# Side-chain substitutions in a minibinder against MsrA

The target is peptide methionine sulfoxide reductase MsrA, an enzyme that repairs oxidized methionine in proteins.

Target sequence: MEKATFAAGCFWGVEAAFREVEGVISTRVGYTGGSTPNPSYKEVCTGRTGHAEAVEITYDPQIISYEEMLKIFWNIHDPTTSNRQGSDIGTQYRSAIFYHDKKQKETALSCFHKLQESGKFKTIVTEIEPVSEFYPAEDYHQQYFEKMGICSSGKCGWK

Starting 64-residue minibinder: QSQFQEFISLSRRAHEIILFEGAESKKGKELLKEIKKKFKEFKEEIKNGDYKKAIEFLKKFLEQ

The two are predicted to dock like this:
């Protein structure tokens, strides 16, 4: 089992998208990439912690590759807006990949360059950074859409 | 995708009201229960990618 960590705006929708993917074993939502230790949701919402809303994904690399995970990541959000995702404005909603090792870094950079060269997006602003401490969000944020009973995947309108 | 993104954004803002009230408070629990009831009412539309009713409800919820 391997881990992947992505930020692509509100982590509720990002988690829902990945939980229905074959080869994804588990997910948790949280805060990472900033400086404030042990942040609360309210603190992150100030925009002063530097943390992104992120999803940490445990997956089986024999079923789904990191490259396939990256294709999903870039397909589920707008990677061209700095510190914003749609109407959600703030550093916590930025597009970011937090790589867990050198191979993930190399794969993320390769996929980034291929996607930028493809012309699908104007200018991709996704940050590609090493993992740092991942602070799990409060329990009521975990599997939010599944707990609300309305969806169990990104099929809630990402198609 | 814009309808889905609007639904997510409005849901986030409605949930922030609940957090401001205190998620364990009587008022916070009542507000969460109201949202859950409405999302359950619109469950089939939401599953099929139709967020119009949920968005309308959330806009009213946020005007309180």
């Amino acid at each position: 089992m391997e881990k992947a960590t992505f930020a692509a705006g509100c982590f509720w929708g990002v988690e829902a998208a990945f939980r229905e993917v074959e080869g994804v074993i588990s997910t948790r939502v949280g805060y990472t990439g900033g400086s404030t230790p042990n942040p609360s949701y309210k603190e992150v919402c100030t925009g002063r912690t530097g943390h992104a809303e992120a999803v940490e994904i445990t997956y089986d690399p024999q079923i789904i590759s990191y490259e396939e995970m990256l294709k999903i990541f870039w397909n589920i959000h707008d990677p061209t807006t700095s510190n914003r995702q749609g109407s959600d404005i703030g550093t916590q909603y930025r597009s970011a990949i937090f790589y867990h090792d050198k191979k993930q870094k190399e794969t993320a950079l390769s996929c980034f360059h291929k996607l930028q060269e493809s012309g699908k997006f104007k200018t991709i602003v996704t940050e590609i950074e090493p993992v740092s401490e991942f602070y799990p969000a409060e329990d009521y944020h975990q599997q939010y859409f599944e707990k609300m009973g309305i969806c169990s995947s990104g099929k809630c309108g990402w198609k | 995708q814009s309808q889905f993104q609007e639904f997510i954004s409005l849901s986030r803002r409605a949930h922030e009201i609940i957090l401001f009230e205190g998620a364990e408070s009587k008022k916070g629990k009542e507000l969460l229960k109201e949202i859950k009831k409405k999302f359950k009412e619109f469950k089939e539309e939401i599953k099929n990618g139709d967020y119009k009713k949920a968005i309308e409800f959330l806009k009213k919820f946020l005007e309180q």

The target site includes helical aromatics such as W12, Y41, Y140 and Y144, the strand residue E53, and loops around Q85–D88 and G149–W158. Every structure and binding outcome here is computed, and none is measured.

Each mutant is built from the current lead and compared with it. The first lead is the starting design, which has no reliable docked position.

## F to K at position 7, L to A at position 19

With K7 and A19 in the binder's first helix, predicted binding weakens. Both substitutions remove hydrophobic bulk, but neither design docks convincingly, so contacts cannot explain the result. The pair is dropped.

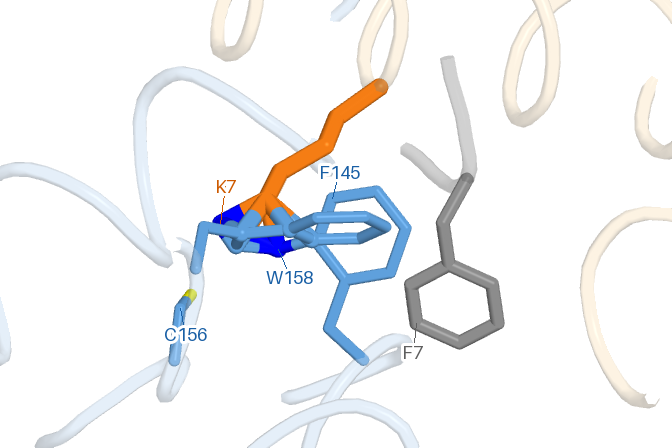
F to K at position 7 near target F145, C156 and W158, with the old binder laid onto the new pose (old side chain gray, new orange, target blue). In every panel, a dashed line is a polar contact in that particular model; some don't hold up in repeat predictions, and the text doesn't count them.

## H to F at position 15, L to K at position 19, E to D at position 45

What these substitutions produce is weaker predicted binding. Their placement in the first two helices again yields no trustworthy complex, and their effects cannot be separated. The starting design stays.

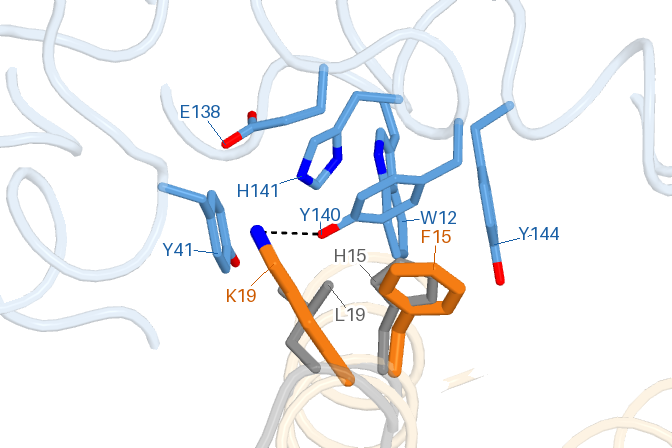
H to F at position 15 and L to K at position 19, with target W12, Y41, Y140 and Y144.

## L to H at position 32

For the binder carrying H32, predicted association is favored over the current lead. A credible complex now emerges, with this second-helix histidine grazing target Y144 and M148. Its polar ring may suit the tyrosine, though such light contact explains little. This mutant becomes the lead.

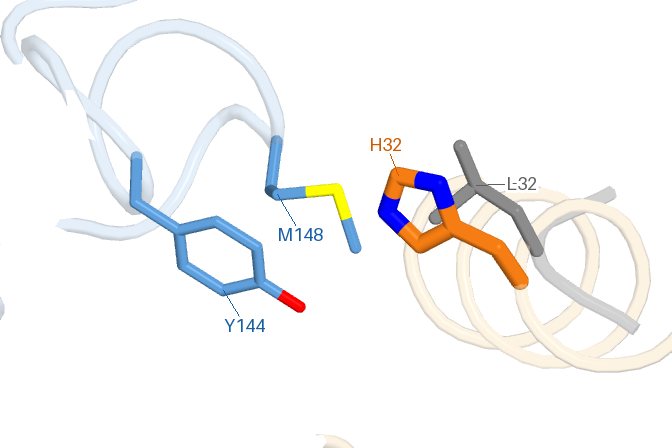
L to H at position 32, with target Y144 and M148.

## Y to F at position 51

Predicted binding after this third-helix substitution is about the same. Binder Y51 has no consistent partner, whereas F51 and binder I46 both rest against target W158. The added hydrophobic contact brings no clear benefit, and Y51 stays.

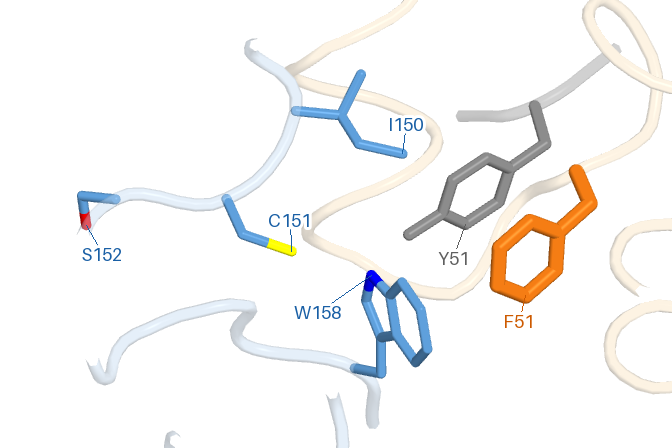
Y to F at position 51, with target I150, C151, S152 and W158.

## F to M at position 4, H to F at position 15

The modelled effect of this first-helix pair is a large improvement. Binder M4 reaches target W158, where F4 had no steady partner. F15 keeps histidine's contacts with target W12 and Y140 and trades Y144 for H141. Binder I8 and S11 gain target W158 and W12 respectively, while L19 shifts from target Y140 to K42.

A nonpolar ring plausibly suits this aromatic patch, although F15 also appears in the earlier, unfavorable triple mutant, so context matters. Neither substitution is isolated here, and both are carried forward.

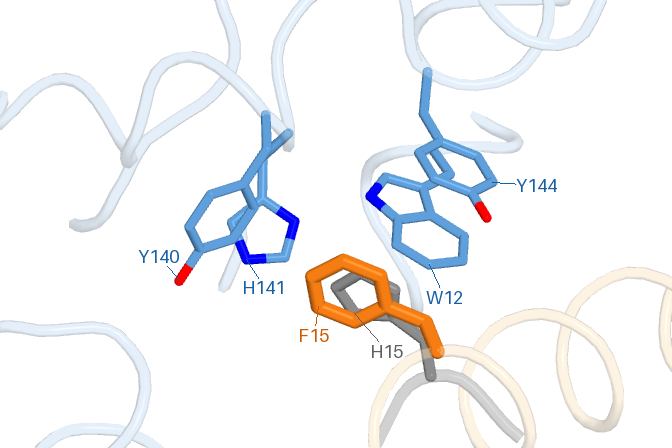
H to F at position 15, with target W12, Y140, H141 and Y144.

## Q to M at position 5, K to R at position 36, Y to R at position 51

With M5, R36 and R51, predicted binding weakens sharply. Binder M5 still brushes target Q85 but loses D88. R36 stays against target M148 without lysine's hydrogen bond to the K147 backbone. R51 exchanges packing against target W158 for a hydrogen bond to the G157 backbone. Any of these could contribute, and all are discarded.

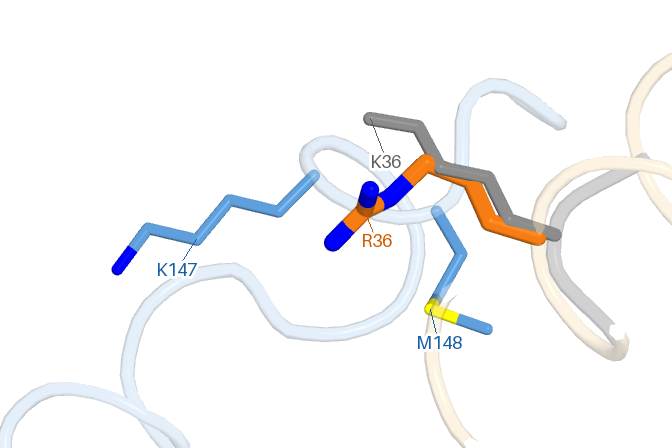
K to R at position 36, with target K147 and M148.

## I to W at position 35

What W35 produces is much weaker predicted binding. Both side chains meet target M148 from the second helix, but binder S11 now loses target W12 while F15 gains Y144. The bulky indole may be nudging the first helix out of place. I35 stays.

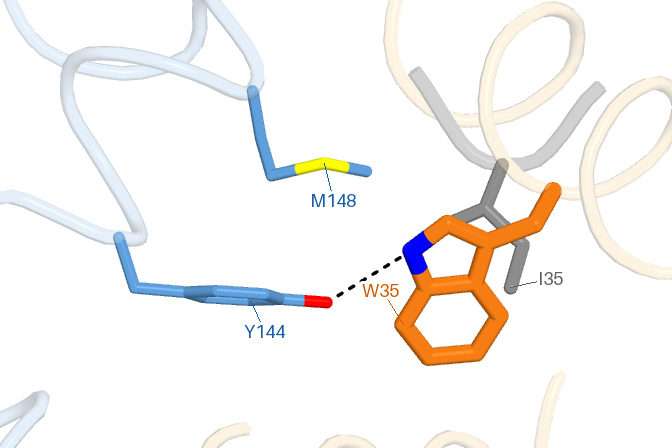
I to W at position 35, with target Y144 and M148.

## E to D at position 16, K to L at position 40, K to D at position 47

For the binder carrying D16, L40 and D47, predicted association is favored over the current lead. D16 preserves the hydrogen bond and packing with target Y41, and L40 still lies against target G149. Where K47 only skimmed the target's terminal loop, D47 hydrogen-bonds to its C151 backbone.

Binder K43 also gains a bond to the target G149 backbone, and F15 and F20 gain target Y144 and Y41, while I8 and L19 lose target W158 and K42. Better anchoring of the loop may explain the gain, but the credit belongs to the set, which is carried forward.

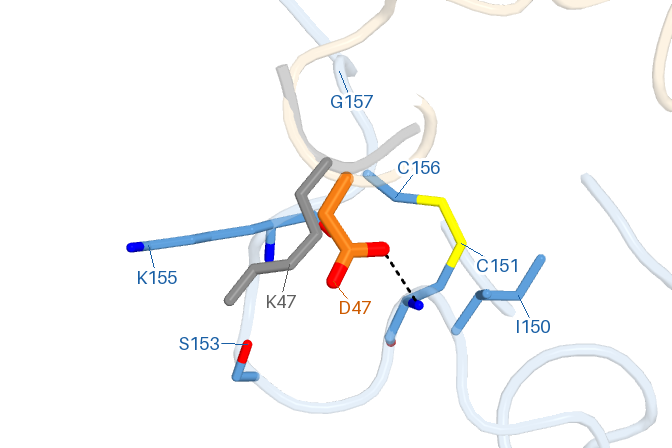
K to D at position 47, with target I150, C151, K155 and G157.

## L to Q at position 40

Predicted binding after this second-helix substitution is essentially unchanged. Binder Q40 only brushes target M148 and G149. Binder K43 and F20 lose their new contacts, while I8 regains target W158. The position seems not to require a hydrophobic residue, but L40 stays.

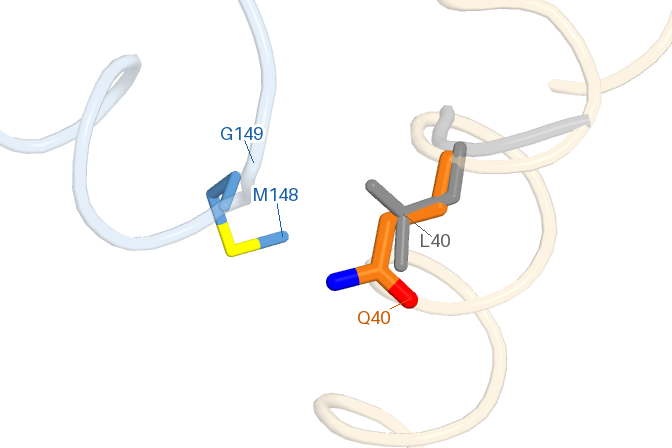
L to Q at position 40, with target M148 and G149.

## F to H at position 7, F to N at position 39, N to E at position 48

The modelled effect of this trio is a large impairment. Binder H7 keeps target F145 but loses I150, N39 keeps I150 but loses M148, and E48 gives up a faint contact with G157. Binder H32 and D47 also lose hydrogen bonds to target Y144 and C151. Smaller polar residues probably cover this hydrophobic surface poorly, though no single substitution can be blamed. The lead is unchanged.

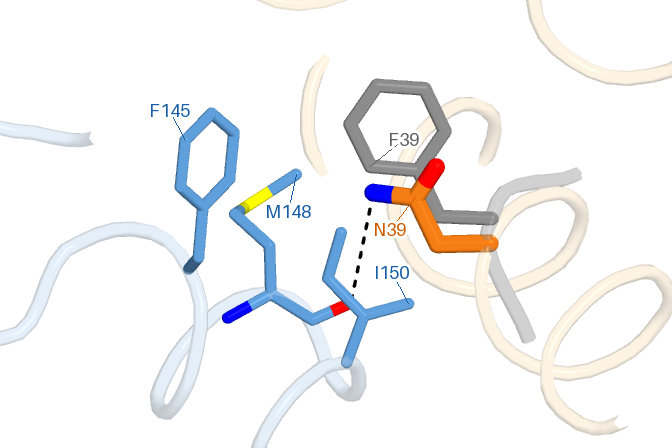
F to N at position 39, with target F145, M148 and I150.

## R to L at position 12

With L12 in the first helix, predicted binding weakens greatly and no reliable complex forms. Binder R12 lies against target W12 and Y41, hydrogen-bonds to Y41 and forms a salt bridge with E53. Leucine lacks both the reach and the charge, which likely removes an anchor. R12 stays.

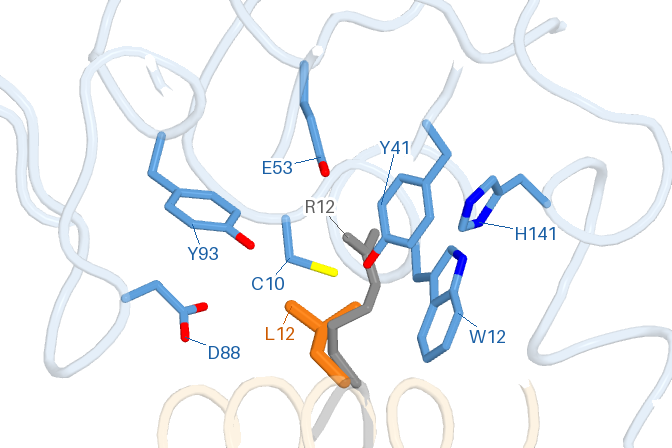
R to L at position 12, with the mutant laid onto the earlier design's pose beside target W12, Y41 and E53.

## M to L at position 4

What L4 produces is roughly unaltered predicted binding. It keeps methionine's contact with target G157 but loses W158, and binder F20 leaves target Y41. Those contacts appear dispensable, and M4 stays.

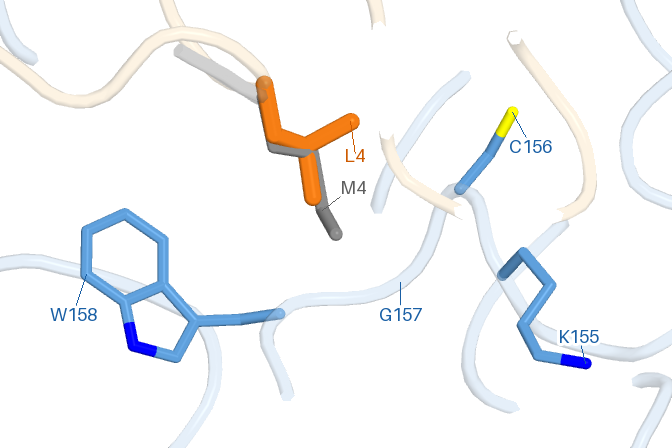
M to L at position 4, with target G157 and W158.

## K to L at position 36

For the binder carrying L36, predicted association is disfavored relative to the current lead. Leucine still meets target M148 but cannot hydrogen-bond to the K147 backbone. Binder H32 loses its bond to target Y144, although Q5 gains one to the target I76 backbone. R36 also lacked the K147 bond, suggesting that lysine's particular geometry matters. K36 stays.

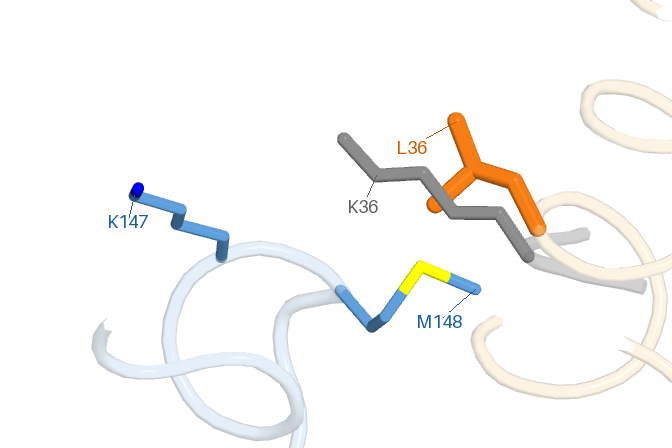
K to L at position 36, with target K147 and M148.

## M to F at position 4

Predicted binding after this reversion is about the same. Binder F4 keeps target G157 and exchanges W158 for G13 and C156. Binder D47 gains a backbone bond with target K155, Y51 moves its bond from target C156 to G157, and F20 leaves target Y41. This tolerance hints that F15 mattered more in the earlier pair. M4 stays.

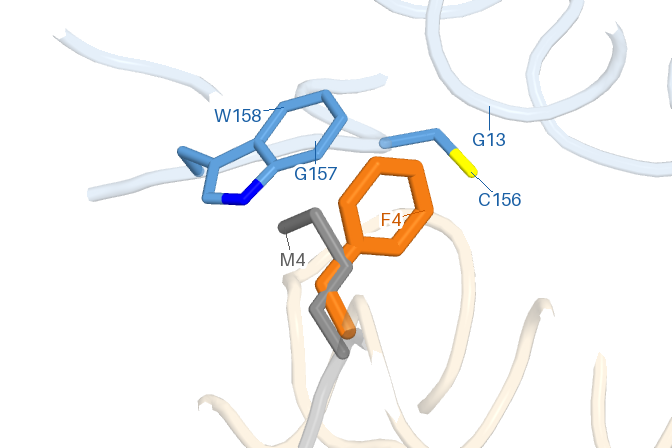
M to F at position 4, with target G13, C156, G157 and W158.

## A to L at position 23

The modelled effect of L23 is an improvement. In the loop after the binder's first helix, alanine has no steady partner, while leucine reaches target Y140. Covering that ring apparently outweighs binder F20's loss of target Y41 and K42. This mutant becomes the lead.

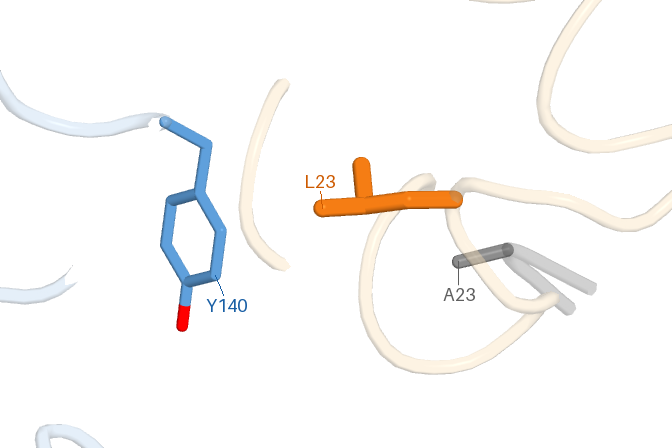
A to L at position 23, with target Y140.

## R to D at position 12

With D12, predicted binding weakens sharply. Binder D12 touches target C10 and hydrogen-bonds to Y41 and Y93, but loses W12 and the E53 salt bridge and brings negative charge close to D88. Binder Q5 loses its bonds to target Q85 and D88, and H32 its packing against target Y144. Together with L12, this suggests that the pocket needs a long, positive side chain. R12 stays.

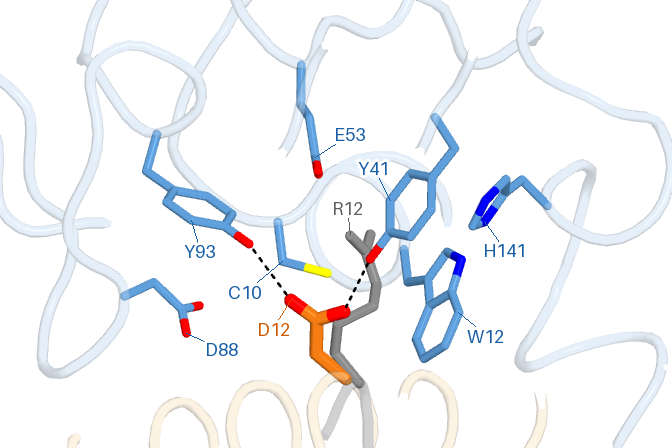
R to D at position 12, with target W12, Y41, E53, D88 and Y93.

## The resulting design

The best design carries M4, F15, D16, L23, H32, L40 and D47. Its interface is confidently modelled, and its predicted binding is far better than the starting design's.

Final sequence: QSQMQEFISLSRRAFDIILFEGLESKKGKELHKEIKKKFLEFKEEIDNGDYKKAIEFLKKFLEQ

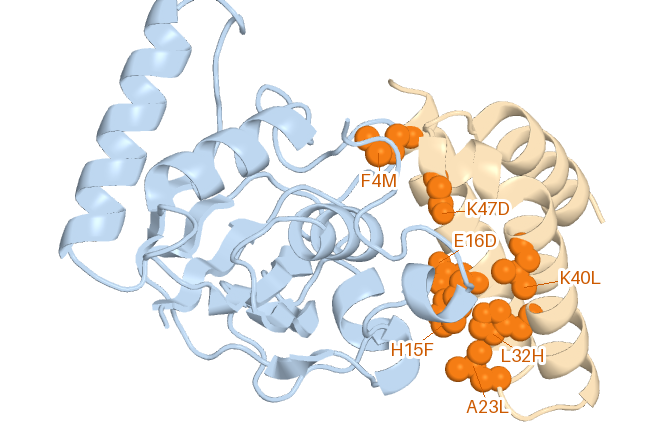
The final complex, with target pale blue, binder pale orange and side chains that differ from the start as orange spheres.

## What this target wants from a binder

The predictions favor arginine at binder position 12, reaching past target W12 and Y41 to E53. They favor hydrophobic coverage around it: binder F15 and L23 against the aromatic patch containing target Y140, and binder F7, I35 and F39 across target F145, M148 and I150, though the phenylalanines are only tested alongside other substitutions.

Polar contacts complete the modelled interface: binder H32 with target Y144, binder K36, K43 and D47 with the target backbone at K147, G149 and C151, and binder Q5 with target Q85 and D88. Position 4 accepts M, L or F, and position 40 accepts L or Q. The predictions argue against leucine or aspartate at 12, tryptophan at 35, leucine at 36 and, less certainly, polar replacements at 7 and 39.